The target is a DUF4325 domain-containing protein from Bacteroidota.

Target sequence: MQPQEISIKALIGSPYATDANDGELLYRHLALHTAENRTVEVSFEGLELVTPAFTNASFGRLILEGGVEDFELLVREVGISTPWRALLVETKKNAQRQREERTLGEQ

Starting nanobody, numbered sequentially along its chain: QVQLQESGGGLVQAGGSLRLSCAASGSISGIDMMGWYRQAPGKQRELVAVIMDERTYYADSVKGRFTISRDNAKNTVYLQMDSLRPEDTAVYYCNAFRLRPRLEDYWGQGTQVTVSS

Structure prediction before any mutation:
Amino acid sequence: MQPQEISIKALIGSPYATDANDGELLYRHLALHTAENRTVEVSFEGLELVTPAFTNASFGRLILEGGVEDFELLVREVGISTPWRALLVETKKNAQRQREERTLGEQ
Amino acid sequence: QVQLQESGGGLVQAGGSLRLSCAASGSISGIDMMGWYRQAPGKQRELVAVIMDERTYYADSVKGRFTISRDNAKNTVYLQMDSLRPEDTAVYYCNAFRLRPRLEDYWGQGTQVTVSS
């Protein structure tokens, strides 16, 4: 079977991954796979700009809900260049920190 | 912490021009990107323009009409808006982010731009 792949550019219809609404659209498509414990590749090919509004609403939300370990097992980012790789790394760190802070506040 | 203050909004006739300013203050060292988003009534906030390093990015709807620029000495970003259309009517928000030491995303309060036909 071919690995499942999501092209961000194709999904949102733009080389600009900059809006929270587009981030939520990506989140929903990724969550279909992660909820079934299936791996998914997400391609950044053709993107000209990526912002925290987009990455927080997509990758950040998945990590906030399920944690970074499960995310890294199931979601593979491909075709990403600097500086978007650095943005994604920091997005993941912040989301995991927020998840951990939420858990502490419940204790 | 970074504070962003927009100015320069207002009412203008279609075909006219406005220049928005966004002054950054506070812990501004290491800001990686500054830019503008806008939100029209009943619509989602959308990108207008971004400056990152010396590269600029524009929404298709504003290319050729809007110009983003930066004055590093004043820590200020400008949006020159020419050939304004009623569809450009929105609240314009300044945005900045810093990647390190921690990803932080900052927003101004917004400034209203109204373009009358």

All structures here are computed models, and all binding outcomes are predictions drawn from them, not measurements.

## Design 1: positions 97, 102 and 103

Let's talk about F97L, R102K and L103V, all in the binder's CDR3 loop. Together they are predicted to hurt binding badly, so the starting design remains our reference, the best design so far.

In the reference, binder Phe97 rests on target Pro52, and binder Arg102 forms a salt bridge with target Glu101 while lying against the like-charged target Arg97. Binder Leu103 sits among the target's helical residues Pro52, Leu87, Glu90 and Thr91, with a backbone hydrogen bond to target Asn94. Smaller side chains may fill this surface poorly, but the variant cannot be placed reliably, so its contacts are unknown.

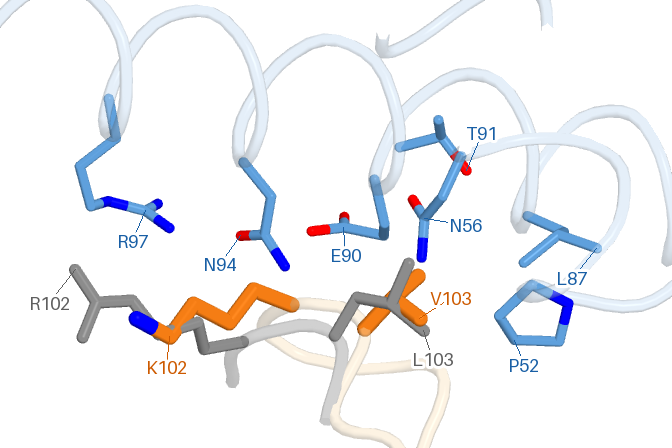
L103V and R102K overlaid on the reference pose, with old side chains gray, new ones orange and target residues, including Pro52, Leu87 and Arg97, blue. The close-ups each come from a single predicted structure, whose polar contacts are dashed; the discussion ignores those that don't recur across predictions.

## Design 2: positions 97, 99 and 101

In simulations of the complex, the F97W, L99V and P101K variant binds far less favorably than the reference, which stays.

Binder Trp97 adds contact with target Ala53, and binder Lys101 gains a backbone hydrogen bond to target Arg97. However, shortening binder Leu99 to valine gives up target Leu87. Also lost are the salt bridge from binder Arg100 to target Glu90 and the hydrogen bond from binder Tyr37 to target Thr51. The losses apparently outweigh the gains, though no single change can be blamed.

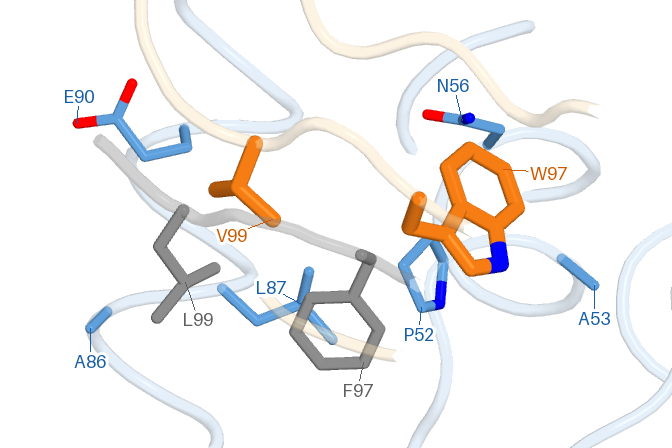
L99V and F97W beside target Pro52, Ala53, Leu87 and Glu90.

## Design 3: position 105

Carrying D105M, the binder is predicted to bind much like the reference, and the change is not kept.

Binder Asp105, in CDR3, touches target Pro52, while methionine reaches target Ala53 as well. A flexible, nonpolar chain is a reasonable partner for these small hydrophobic residues, but the added contact brings no clear benefit here.

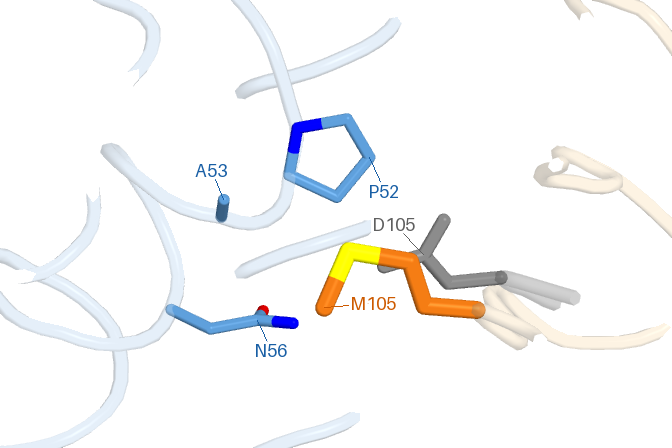
D105M with target Pro52, Ala53 and Asn56.

## Design 4: position 97

Let's talk about F97Y. It is predicted to hurt binding, and the reference stands.

Either ring lies against target Pro52, so the differences appear elsewhere. The binder picks up contacts, including Arg55 with target Trp84, but its framework Tyr37 loses hydrogen bonds to target Thr51 and the backbone of target Thr18. In this sequence background, accommodating the extra hydroxyl may shift the binder at the framework's expense.

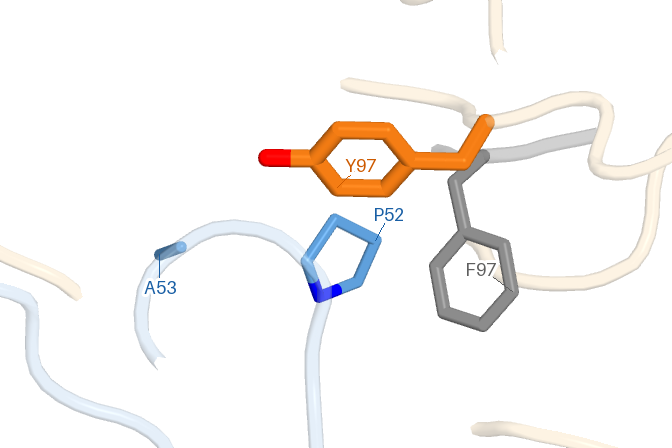
F97Y next to target Pro52 and Ala53.

## Design 5: positions 57, 58 and 103

In the modelled complex, the Y57S, Y58T and L103F variant binds far less favorably than the reference and is set aside.

In the reference's CDR2 loop, Tyr57 leans on target Leu49 and Tyr58 makes a backbone hydrogen bond to target Tyr16. The variant removes both rings and puts a bulky one at binder position 103. Lost hydrophobic cover and crowding are both plausible, but no trustworthy arrangement emerges to distinguish them.

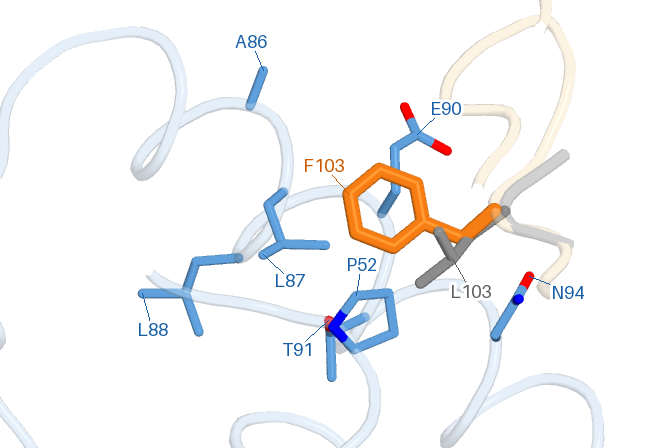
L103F superimposed on the reference pose, among target Pro52, Leu87, Glu90, Thr91 and Asn94.

## Design 6: positions 58 and 105

Carrying Y58R and D105M, the binder is predicted to bind better, and this design becomes the reference.

Binder Arg58 preserves the backbone hydrogen bond to target Tyr16, and binder Met105 again spans target Pro52 and Ala53. Since D105M alone makes little difference, Y58R probably contributes, by itself or together with the methionine. The contacts do not show how.

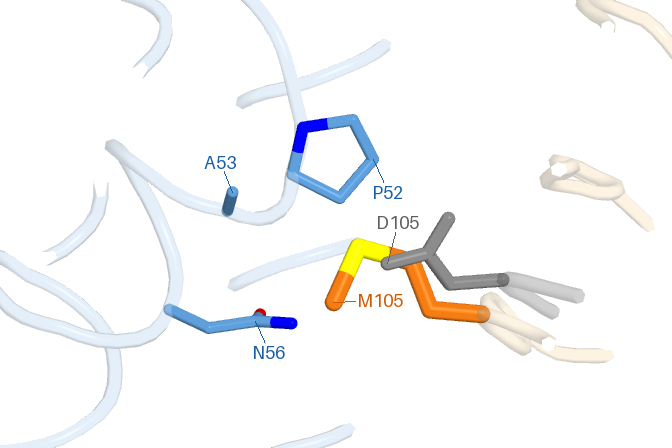
D105M against target Pro52, Ala53 and Asn56.

## Design 7: position 52

Now consider M52I, in CDR2. It is predicted to help binding and is carried into the new reference.

Binder Met52 lies against target Trp84, whereas isoleucine only grazes target Trp84 and Leu49. Meanwhile, binder Tyr57 gains contact with target Tyr16. The shorter, branched side chain may let CDR2 settle more comfortably, which would make the benefit indirect.

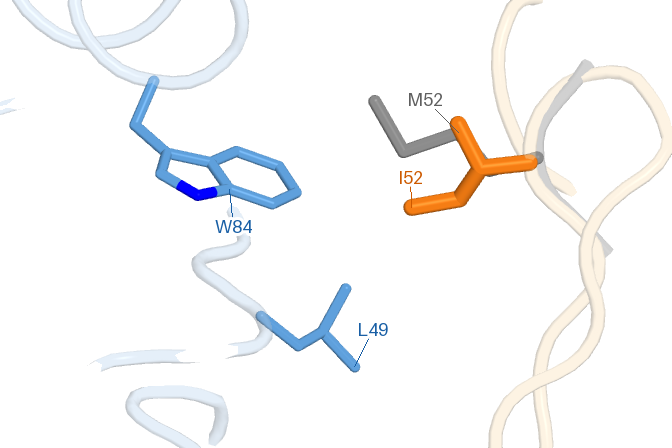
M52I near target Leu49 and Trp84.

## Design 8: position 100

In simulations, the R100Y variant binds about as favorably as the reference, which is retained.

Binder Arg100 forms a salt bridge with target Glu90, and tyrosine instead rests against that same residue. Charge pairing seems dispensable at this CDR3 position, perhaps because the ring's surface contact compensates for it.

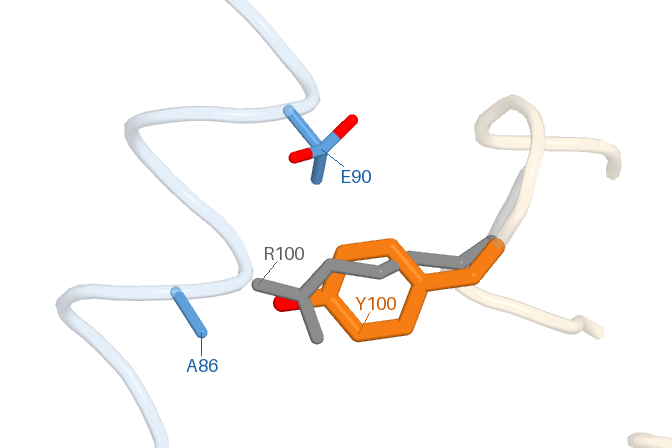
R100Y beside target Ala86 and Glu90.

## Design 9: position 105

Carrying M105Y, the binder is predicted to bind far worse than the reference, so methionine stays.

Both side chains touch target Pro52 and Ala53, so the contacts do not explain the drop. One possibility is that a large, rigid ring fits poorly where a small aspartate or a flexible methionine is tolerated.

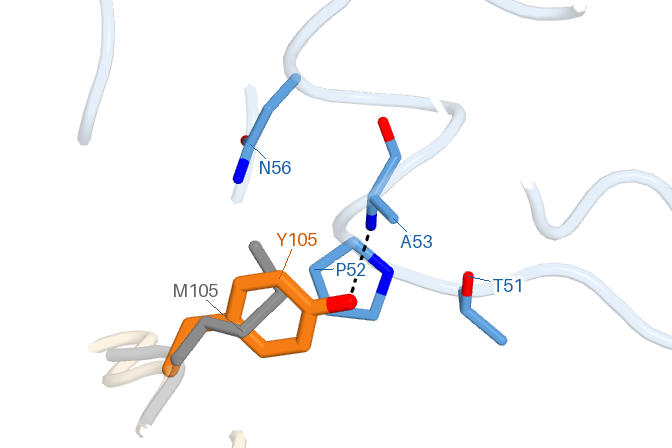
M105Y with target Thr51, Pro52, Ala53 and Asn56.

## Design 10: positions 55, 97 and 100

Let's talk about R55E, F97Y and R100Y. Together they are predicted to help binding, and all three enter the reference.

Binder position 55, in CDR2, has no lasting target contact as either arginine or glutamate. Binder Tyr97 stays on target Pro52, binder Tyr100 trades the salt bridge for surface contact with target Glu90, and framework Leu47 gains contact with target Leu49. Recall that, in earlier predictions, F97Y alone is harmful and R100Y alone is neutral. The effect of a change appears to depend on the rest of the sequence.

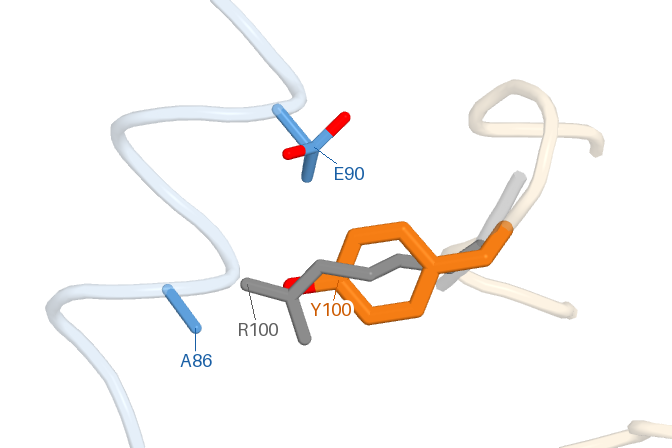
R100Y alongside target Ala86 and Glu90.

## Design 11: positions 102 and 103

In simulations of the complex, the R102Q and L103H variant binds far less favorably than the reference and is dropped.

Glutamine cannot reproduce the salt bridge from binder Arg102 to target Glu101. Histidine puts a polar ring where binder Leu103 meets nonpolar target Pro52 and Leu87. Either could be costly, but this reasoning rests on the reference alone, because the variant's position on the target is uncertain.

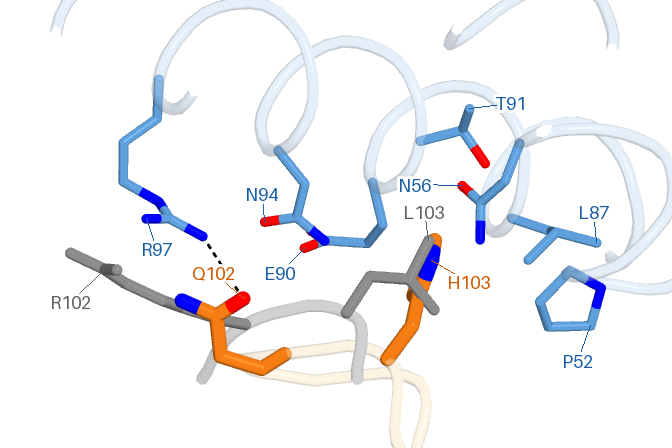
L103H and R102Q with target Pro52, Leu87, Asn94 and Arg97.

## Design 12: positions 97 and 100

Carrying Y97F and Y100R, the binder is predicted to bind worse than the reference, so both tyrosines stay.

These changes restore the starting residues while leaving binder Glu55 in place. The salt bridge to target Glu90 returns, but binder Leu47, Ile52 and Leu103 lose their close fit against target Leu49, Trp84 and Asn94, respectively. R55E alone therefore does not account for the gain in design 10. One or both tyrosines seem to help seat the wider interface.

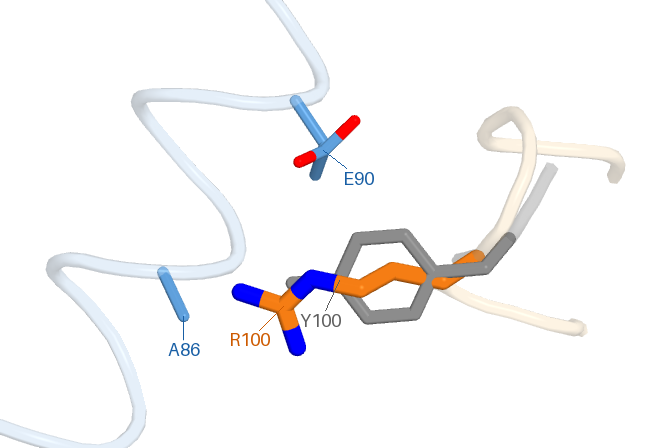
Y100R near target Ala86 and Glu90.

## Design 13: positions 57 and 103

Next come Y57H and L103M. They are predicted to hurt binding severely, and neither is kept.

Binder His57 still touches target Leu49 but no longer target Tyr16. Binder Met103 holds on to target Glu90, Thr91 and Asn94 but loses the hydrophobic pair, Pro52 and Leu87. Framework Leu47 also comes away from target Tyr16 and Leu49. Hydrophobic contact thins on both the target's loops and its helices, a likely cause that cannot be divided between the changes.

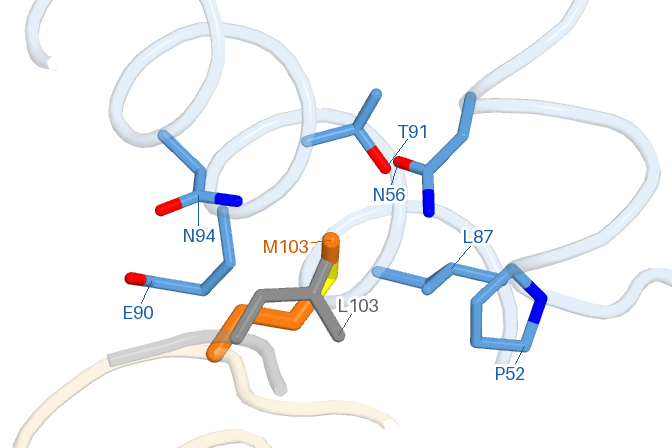
L103M among target Pro52, Leu87, Glu90, Thr91 and Asn94.

## Design 14: positions 97, 99 and 100

In the computed complex, the Y97F, L99I and Y100W variant binds far less favorably than the reference, which stands.

Binder Leu99 spans target Ala86, Leu87 and Glu90, and isoleucine gives up Ala86. Binder Trp100 touches that alanine but leaves target Glu90, while binder Phe97 adds target Thr51. As in design 12, binder Leu47 and Leu103 fit less closely against the target. Side-chain shape may matter as much as hydrophobicity along this helix.

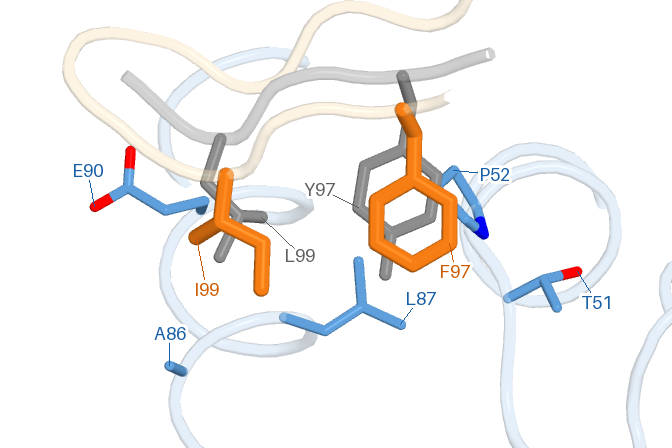
L99I and Y97F beside target Thr51, Pro52, Ala86, Leu87 and Glu90.

## Design 15: position 58

Carrying R58F, the binder is expected to bind about like the reference, and arginine stays.

The backbone hydrogen bond to target Tyr16 persists, although binder Leu47 loses touch with target Leu49. Tyrosine, arginine and phenylalanine all support this bond, which suggests some freedom in the side chain. Positive charge does not appear essential here.

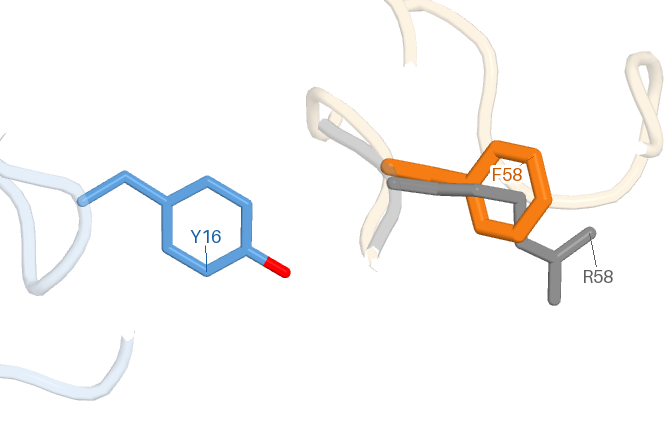
R58F next to target Tyr16.

## Design 16: positions 52 and 99

Let's talk about I52V and L99I. They are predicted to hurt binding greatly, leaving the reference unchanged.

In the current reference, binder Ile52 rests on target Trp84, but valine merely brushes target Leu49. Binder Ile99 keeps target Glu90 while losing Ala86 and Leu87, and the backbone hydrogen bond from binder Leu103 to target Asn94 disappears. Both changes look conservative, yet trimming a carbon or moving a branch toward the backbone may cost the reach these sites need.

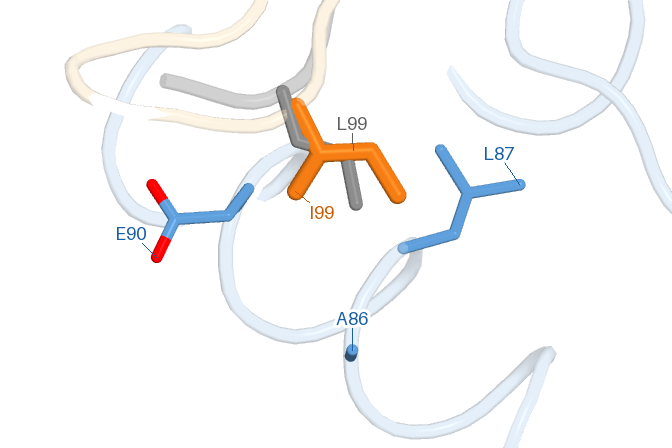
L99I with target Ala86, Leu87 and Glu90.

## Design 17: positions 97 and 99

In simulations, the Y97I and L99S variant binds far less favorably than the reference and is discarded.

The changes remove the binder's ring from target Pro52 and replace the leucine facing target Ala86 and Leu87 with a small, polar serine. Loss of hydrophobic surface is a reasonable guess, though there is no dependable model of the complex to check it against.

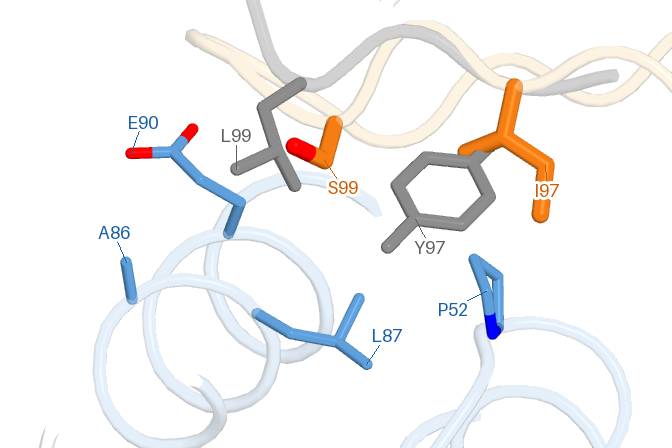
L99S and Y97I placed on the reference pose, near target Pro52, Ala86, Leu87 and Glu90.

## Design 18: position 103

Carrying L103I, the binder is predicted to bind far worse than the reference, so leucine stays.

Binder Ile103 loses target Leu87 and the backbone hydrogen bond to target Asn94. In the framework, Gln44 gains a hydrogen bond to target Asn21, but Tyr37 and Leu47 lose theirs to target Thr51 and Asp19, respectively. This design isolates position 103, and since the two side chains are isomers, the place where the chain branches appears decisive.

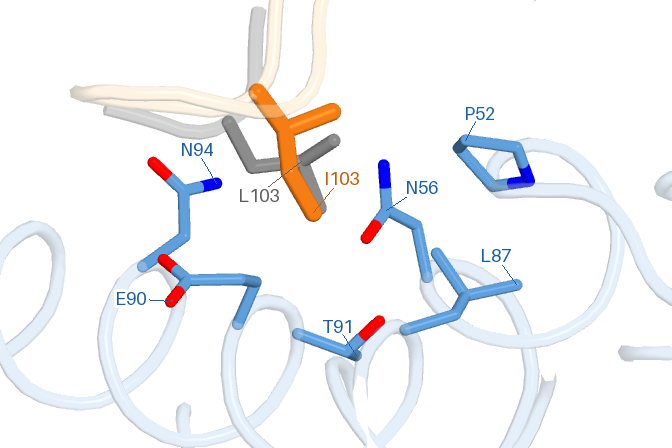
L103I amid target Pro52, Leu87, Glu90, Thr91 and Asn94.

## What this target wants from a binder

The best design overall is design 10, which carries M52I, R55E, Y58R, F97Y, R100Y and D105M and is predicted to bind far better than the start.

Its sequence: QVQLQESGGGLVQAGGSLRLSCAASGSISGIDMMGWYRQAPGKQRELVAVIIDEETYRADSVKGRFTISRDNAKNTVYLQMDSLRPEDTAVYYCNAYRLYPRLEMYWGQGTQVTVSS

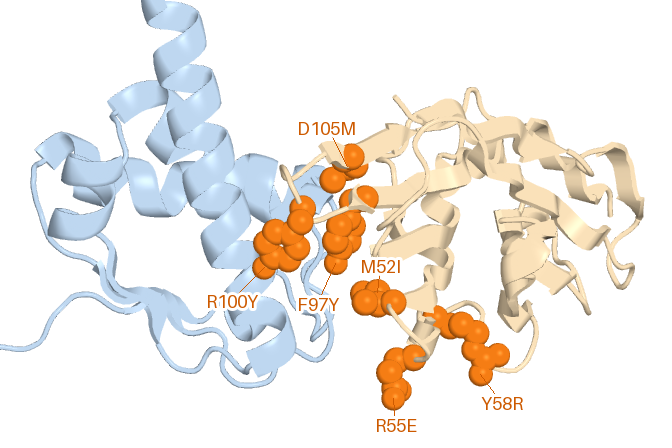
The whole final complex, with the target pale blue, the binder pale orange and side chains that differ from the start as orange spheres.

The predictions favor a CDR3 closely shaped to the target's helices. The clearest preference is for binder Leu103, against target Pro52 and Leu87 and hydrogen-bonded to target Asn94. Binder Leu99, on target Ala86 and Leu87, and binder Arg102, paired with target Glu101, also look worth keeping, though they are only ever changed alongside other residues. Near target Pro52, the favored binder has an aromatic ring at 97 and methionine at 105. With binder Glu55 present, tyrosines at 97 and 100 outperform the original phenylalanine and arginine as a pair.

On the target's loops, the favored models retain binder Tyr37 on target Thr18 and Thr51, and binder Leu47 and Tyr57 on target Tyr16 and Leu49. Binder position 58 accepts arginine or phenylalanine, while position 52, near target Trp84, does best with isoleucine among the residues tried.

The predictions argue against replacing binder Leu103, even with its isomer, against tyrosine at 105, and, less directly, against smaller or differently branched side chains at 57 and 99. They favor keeping CDR3 and the framework seated together over gaining a local contact that loosens either.